Biochemist: The target is the UPF0235 protein GXY02_03690, from an Actinomycetota bacterium.

Target sequence: MTQTRDGGLSLAVWVTPGAQRSALAGVVDGRLRVRLAAPPVEGRANAELVRFVAQELRVTPRAVSLSAGGRSRRKLLHVAGVTLDDARRRLGL

Starting binder: QDEEIEALIKLAKQAYNEAENRARRRGGGSRRDRRLLTRAALLYVILTAEAEERRRERAKKKKKKKQQ

Structure prediction before any mutation:
Amino acid sequence: MTQTRDGGLSLAVWVTPGAQRSALAGVVDGRLRVRLAAPPVEGRANAELVRFVAQELRVTPRAVSLSAGGRSRRKLLHVAGVTLDDARRRLGL
Amino acid sequence: QDEEIEALIKLAKQAYNEAENRARRRGGGSRRDRRLLTRAALLYVILTAEAEERRRERAKKKKKKKQQ
């Protein structure tokens, strides 16, 4: 059974693991730069990225999944349950 | 629909710029200021990626139509 796309959104990220605290590092070339409080160990950085993004957007961690770049610093996330209307609302507009 | 997303991108960019200016004026900003900056950045990147995705989908449909 193919999972239905629900109008979720994509997020391109460049990650730097090994930080003391997960935090925004900037926006460059349409890509979010993030430092992650996770060791540079397979899977650990991916899990922390999902946790960080879910926390900052205030969505359940299940709504955030890694769609590409499992072993790469260059990662692509899918965020389900955030429509364009939700994005507008979250910006306080 | 394309008008809607472009308008949202403008608003997200404005929110990101305002959050950055507030943080600068306050000497690096409070924890709340940093959270607002992060959220604005996330939404800005998400919305621009969605706009690019919609452009790619339109280009694919155009190419498929010509091949028919």
């Amino acid at each position: 059974m193919t999972q239905t796309r629900d109008g979720g959104l994509s997020l391109a990220v460049w990650v730097t693991p090994g930080a003391q605290r997960s935090a925004l590092a900037g926006v460059v070339d349409g890509r979010l730069r993030v430092r992650l409080a996770a060791p540079p160990v397979e899977g650990r950085a991916n899990a922390e990225l999902v946790r960080f993004v879910a926390q900052e957007l205030r969505v359940t961690p299940r709504a955030v999944s890694l769609s590409a770049g499992g072993r790469s610093r260059r990662k692509l996330l899918h965020v389900a349950g955030v429509t364009l209307d939700d994005a507008r609302r979250r910006l306080g507009l | 629909q394309d008008e809607e997303i472009e308008a949202l991108i403008k608003l997200a960019k404005q929110a990101y710029n305002e959050a950055e200016n507030r943080a600068r004026r306050r000497g690096g900003g409070s924890r709340r200021d940093r959270r607002l900056l992060t959220r604005a950045a996330l939404l800005y990147v998400i919305l621009t990626a969605e706009a690019e995705e919609r452009r790619r989908e339109r280009a694919k449909k155009k190419k498929k139509k010509k091949q028919q």

Structural biologist: All structures and outcomes here are computed, not measured, and binding changes reflect how favorably each modelled interface is judged.

Biochemist: What do Leu43Ile and Val45Tyr do in the binder's second helix?

Structural biologist: Predicted binding is much weaker, with no reliable pose. Leu43 originally rests on the target's Leu57, Ala87, Arg90 and Leu91, and Val45 on its Leu11, Val27, Gly30 and Leu32. Tyrosine may overfill that site, though either mutation could be responsible.

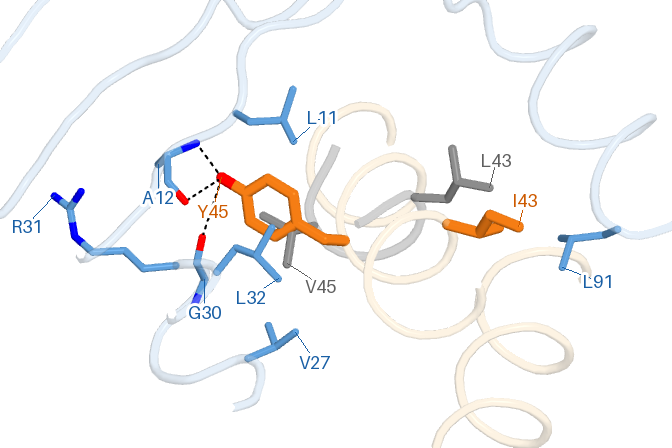
Val45Tyr and Leu43Ile, with old side chains gray, new ones orange and target residues, including Leu11, Val27, Leu32 and Leu91, blue. Dashes in these pictures mark polar contacts in a single prediction; the description keeps to bonds found in a majority of the models.

Biochemist: And Leu42Ile with Glu53Arg, on the same helix?

Structural biologist: That pair is predicted to bind better and becomes the baseline. Ile42 keeps leucine's contacts with the target's Leu11, Leu32, Glu56 and Leu57, losing Val53. Arg53 grazes the target's Thr4, where glutamate had no stable partner, and the binder's Glu4 picks up Leu84. No contact clearly explains the gain.

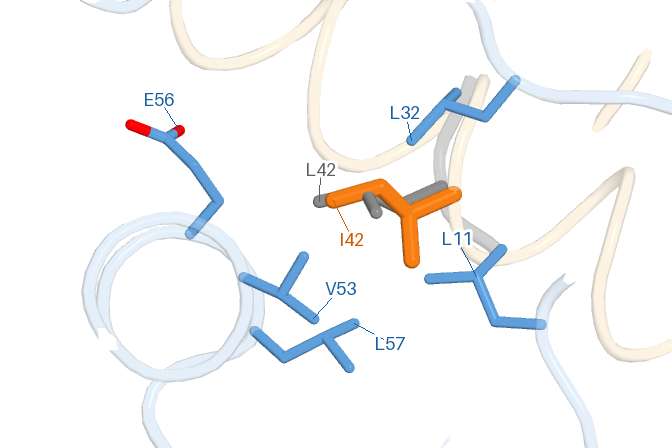
Leu42Ile beside the target's Leu11, Leu32, Val53, Glu56 and Leu57.

Biochemist: What about Leu43Arg and Ile46Ala?

Structural biologist: They come out ahead in the prediction, and both are carried forward. Arg43 gives up the target's Leu57 but still lies along Ala87, Arg90 and Leu91, adding a salt bridge to Asp86. Its long stem and charged tip plausibly suit this mixed surface, despite the positive Arg90. Ala46 keeps the target's Leu9 and releases Leu11. Their separate contributions are unknown.

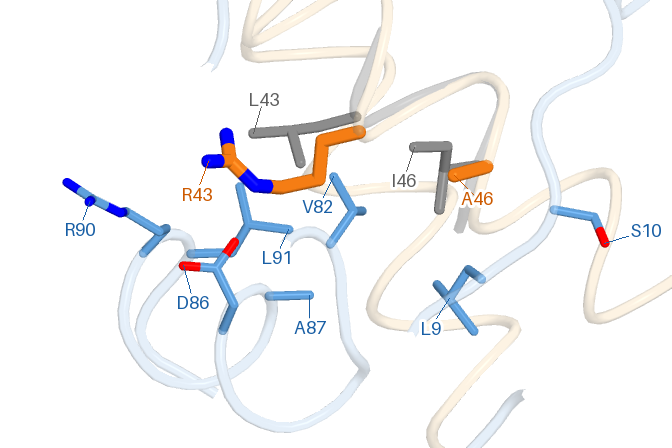
Leu43Arg and Ile46Ala near the target's Leu9, Asp86, Ala87, Arg90 and Leu91.

Biochemist: How do Leu37Phe and Ala46Ile fare?

Structural biologist: They are predicted to impair binding greatly. Phe37 meets the target's Leu24, as leucine does, while Ile46 reaches beyond Leu9 to Leu11 and Val82. The binder's Glu4 stops packing against Arg88. Extra hydrophobic contact need not mean a better fit.

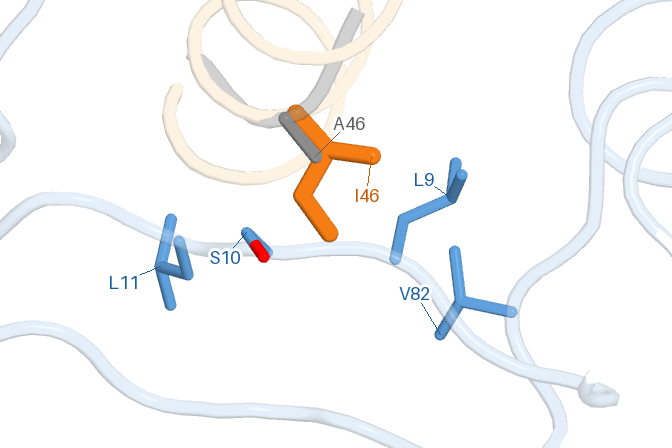
Ala46Ile among the target's Leu9, Ser10, Leu11 and Val82.

Biochemist: And two tryptophans, Ala41Trp and Leu47Trp?

Structural biologist: These fall far behind in the prediction, without a dependable pose. In the baseline, Ala41 sits against the target's Leu24 and Leu47 against Ala87. One or both sites probably lack room for an indole ring.

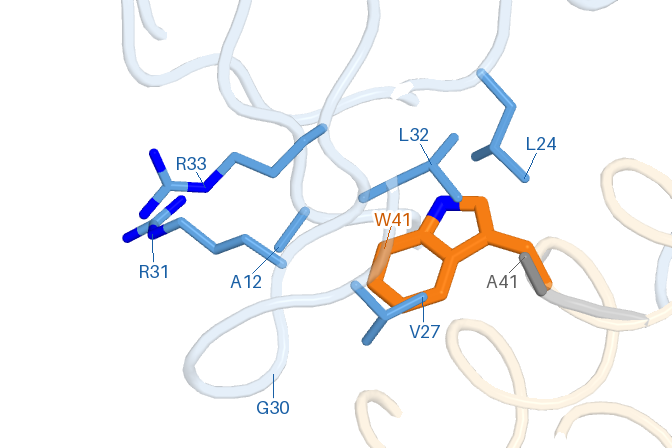
Ala41Trp laid onto the baseline pose, near the target's Leu24, Val27 and Leu32.

Biochemist: What happens with Glu4Asp, in the first helix, plus Ile42Glu?

Structural biologist: Predicted binding is far weaker, and no convincing pose emerges. Glu4 normally forms a salt bridge with the target's Arg88, which the shorter aspartate might miss. Ile42 nestles among the target's Leu11, Leu32 and Leu57, where burying a charge would likely be costly.

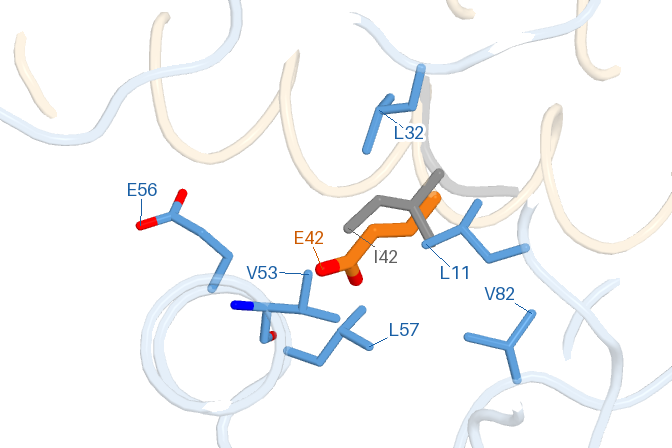
Ile42Glu laid onto the baseline pose, beside the target's Leu11, Leu32 and Leu57.

Biochemist: What does the trial of Ala12Phe and Arg39Gln show?

Structural biologist: The variant is predicted to bind much worse, and its placement is uncertain. Ala12, in the first helix, just brushes the target's Leu91, so a ring might crowd it. Arg39 hydrogen-bonds to the backbone of the target's Glu56. Glutamine would remove a positive charge near Arg58, but may not reach that backbone.

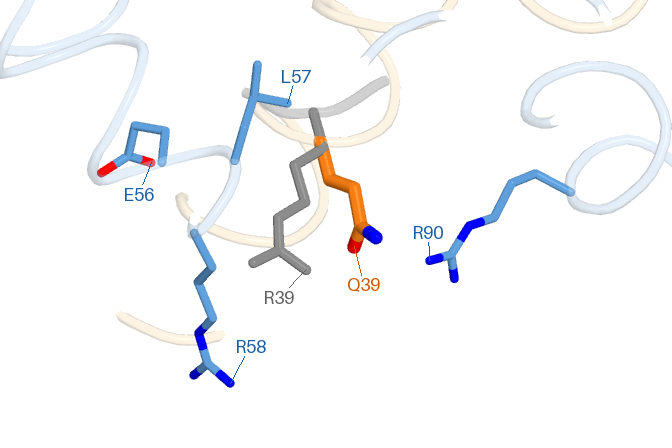
Arg39Gln laid onto the baseline pose, near the target's Glu56 and Arg58.

Biochemist: And Thr38Tyr with Leu47Ile?

Structural biologist: The prediction puts them well behind. Thr38 lies against the target's Phe52 and Glu56, whereas tyrosine trades Phe52 for Leu24. Ile47 loses leucine's contact with Ala87, and the binder's Leu8 and Leu37 lose Leu91 and Leu24, respectively. The changed shapes seem to loosen packing more widely.

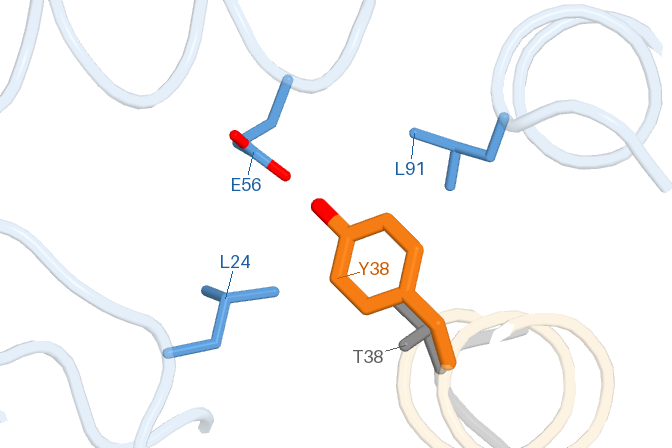
Thr38Tyr near the target's Leu24 and Glu56, with the old binder laid onto the new pose.

Biochemist: How about Tyr44Gln and Ala46Gly?

Structural biologist: Together they are predicted to impair binding severely, leaving no trustworthy pose. Tyr44 covers the target's Val27 and Ala46 touches Leu9. Both mutations remove nonpolar surface, and glycine may also destabilize the helix.

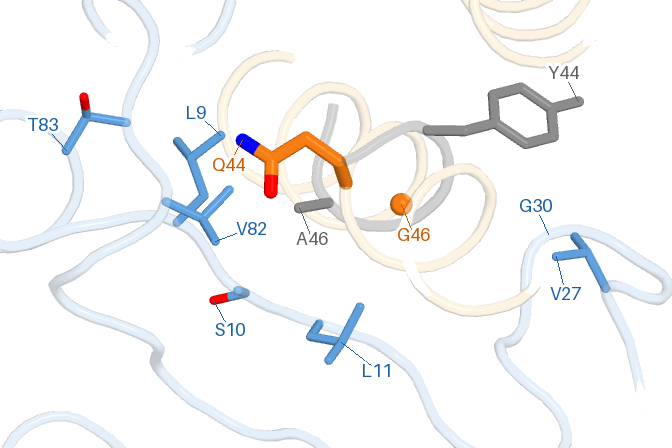
Tyr44Gln and Ala46Gly laid onto the baseline pose, near the target's Leu9 and Val27.

Biochemist: What about Leu8Glu and Arg54Trp, one in each helix?

Structural biologist: Predicted binding is much weaker. Leu8 fits against the target's Ala87, Arg88, Leu91 and Leu93, but glutamate holds none of them, presumably because the patch is largely hydrophobic. Trp54 removes a positive charge near the target's Arg5 yet finds no partner. The binder shifts, breaking its Glu4 salt bridge.

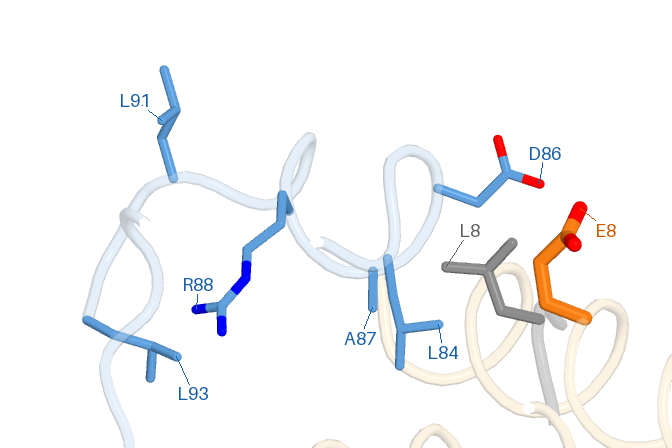
Leu8Glu near the target's Ala87, Arg88, Leu91 and Leu93.

Biochemist: And Ala41Tyr with Arg54Tyr?

Structural biologist: This pair is predicted to bind far worse, with no credible pose. Arg54 only sits near the like-charged Arg5 of the target, while Ala41 directly contacts Leu24. Crowding at 41 would fit both this and the tryptophan result, although neither trial isolates it.

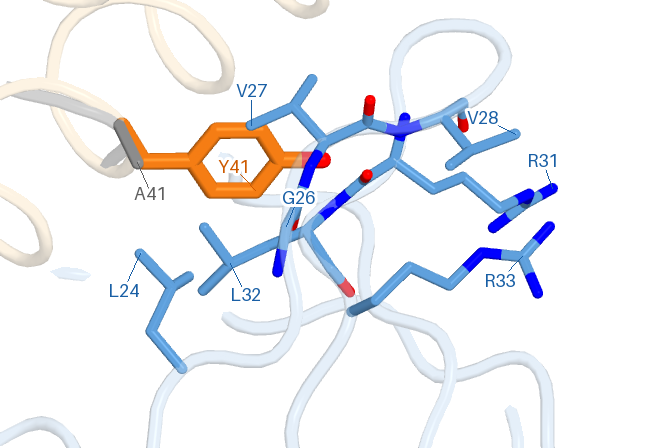
Ala41Tyr laid onto the baseline pose, near the target's Leu24, Val27 and Leu32.

Biochemist: What do Arg35Trp and Ala46Trp do?

Structural biologist: They come out far behind in the prediction. Trp35 replaces a charge near the target's Arg58 but only skims it and Glu56. Trp46 extends beyond alanine's Leu9 contact to the target's Leu11, Leu57 and Ala87. The pose moves and the binder's Glu4 and Leu8 lose Arg88, suggesting that the bulk pushes it out of place.

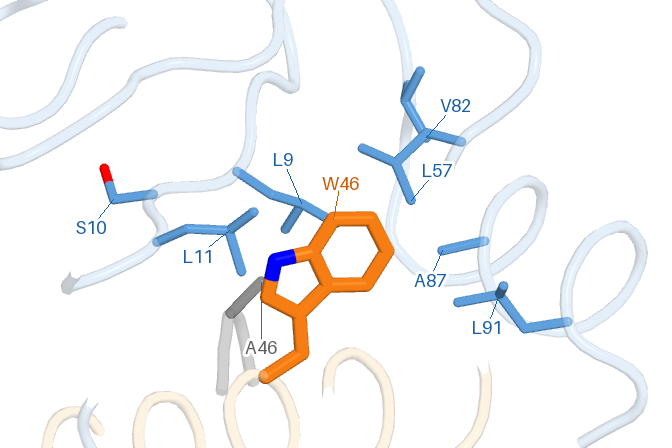
Ala46Trp among the target's Leu9, Leu11, Leu57 and Ala87.

Biochemist: And Glu50Ala with Arg54Glu, further along the second helix?

Structural biologist: Predicted binding is substantially weaker. Glu50 pairs with the target's Arg5 and leans on Leu9, while alanine touches Leu84 instead. Glu54 might be expected to attract Arg5, but makes no lasting contact. The binder's Arg43 also loses its bridge to Asp86, so moving the negative charge apparently fails to preserve the arrangement.

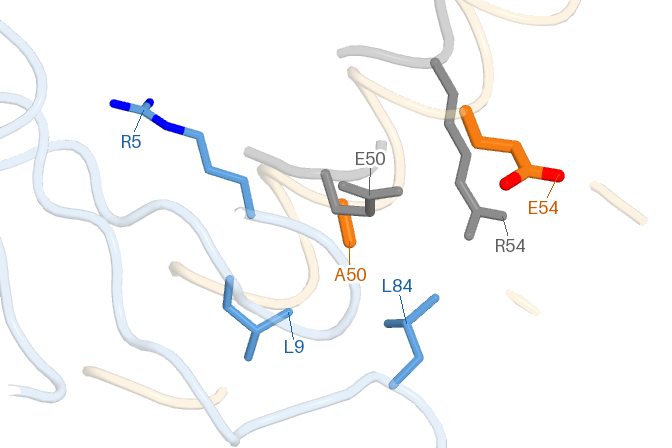
Glu50Ala and Arg54Glu with the target's Arg5, Leu9 and Leu84.

Biochemist: How do Ile42Lys and Val45Asn compare?

Structural biologist: They are predicted to bind much worse, and the pose is unresolved. Ile42 and Val45 share the target's Leu11 and Leu32, with Val45 also covering Val27 and its neighbors. A charge and an amide would probably lose their contact with water there without compensation.

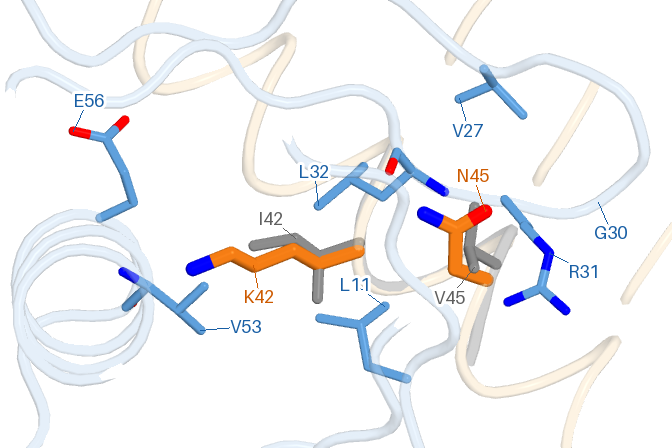
Val45Asn and Ile42Lys laid onto the baseline pose, near the target's Leu11, Val27 and Leu32.

Biochemist: What about Thr38His and Arg43Val?

Structural biologist: That trial lands far behind in the prediction. His38 keeps threonine's partners and adds hydrogen bonds to the target's Glu56 and Leu24 backbone. Val43, however, retains only Leu91, losing Asp86, Ala87 and Arg90, and the binder's Glu4 bridge also goes. Those losses may outweigh the new bonds.

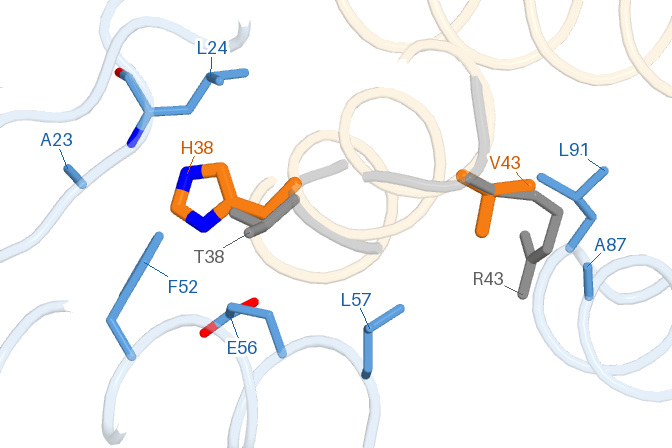
Arg43Val and Thr38His near the target's Leu24, Phe52, Glu56 and Leu91.

Biochemist: And the binder's Leu11Ser with Arg53His?

Structural biologist: These are predicted to impair binding. His53 hydrogen-bonds to the target's Arg5, where arginine faced a like charge. But Ser11 abandons leucine's contacts with the target's Leu91 and Leu93, the pose shifts, and the binder's Leu8 loses Arg88 and Leu91. The first helix probably depends on that hydrophobic support.

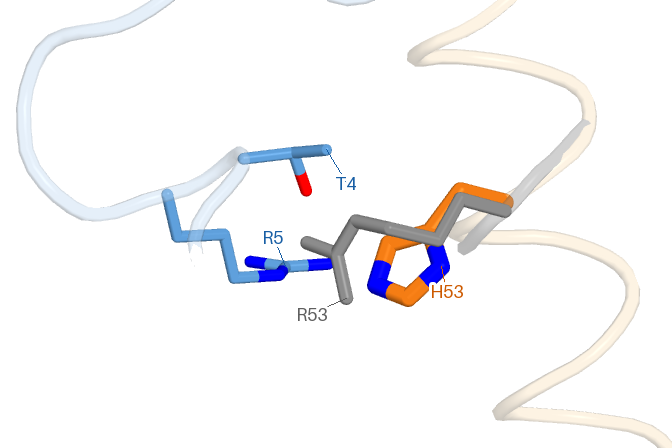
Arg53His beside the target's Thr4 and Arg5.

Biochemist: What do Ala23Val and Thr48Leu give?

Structural biologist: Predicted binding is stronger, so both join the baseline. Position 23, in the first helix, has no persistent target contact before or after. Leu48 lightly touches the target's Gly30, which threonine does not. Leucine may favor the helix more, but the contacts explain little.

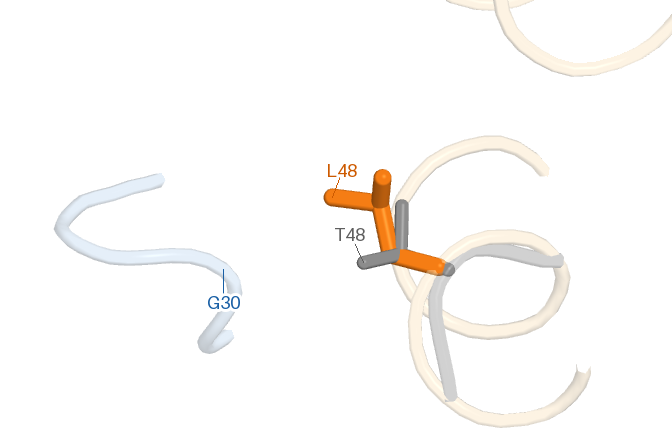
Thr48Leu next to the target's Gly30.

Biochemist: Which design is best overall?

Structural biologist: The one carrying Ala23Val, Leu42Ile, Leu43Arg, Ile46Ala, Thr48Leu and Glu53Arg. It is predicted to bind far better than the start, with a confidently modelled interface.

Final binder: QDEEIEALIKLAKQAYNEAENRVRRRGGGSRRDRRLLTRAAIRYVALLAEAERRRRERAKKKKKKKQQ

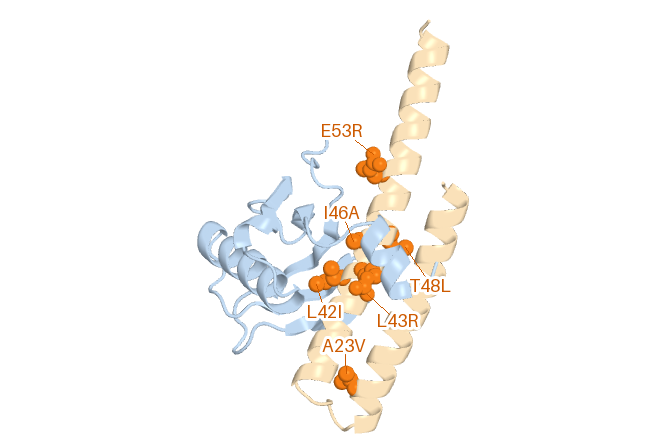
The final complex, with the target pale blue, the binder pale orange and side chains differing from the start as orange spheres.

Biochemist: So what does this target want from a binder?

Structural biologist: With the caveat that every mutation came paired, the predictions favor aliphatic side chains at binder positions 42 and 45, against the target's Leu11 and Leu32, and leucines at 8 and 11, against its Leu91 and Leu93. They favor alanine at 41 and 46, a compact threonine at 38, Tyr44 over the target's Val27, and Leu37 and Leu47 against its Leu24 and Ala87.

Around that core, the favored design has Glu4 pairing with the target's Arg88, Arg43 with Asp86, Arg39 reaching the Glu56 backbone, and Glu50 resting on Leu9. The predictions argue against large rings at close-fitting positions, charged or polar groups on the hydrophobic patches, and new contacts gained at the expense of the existing fit.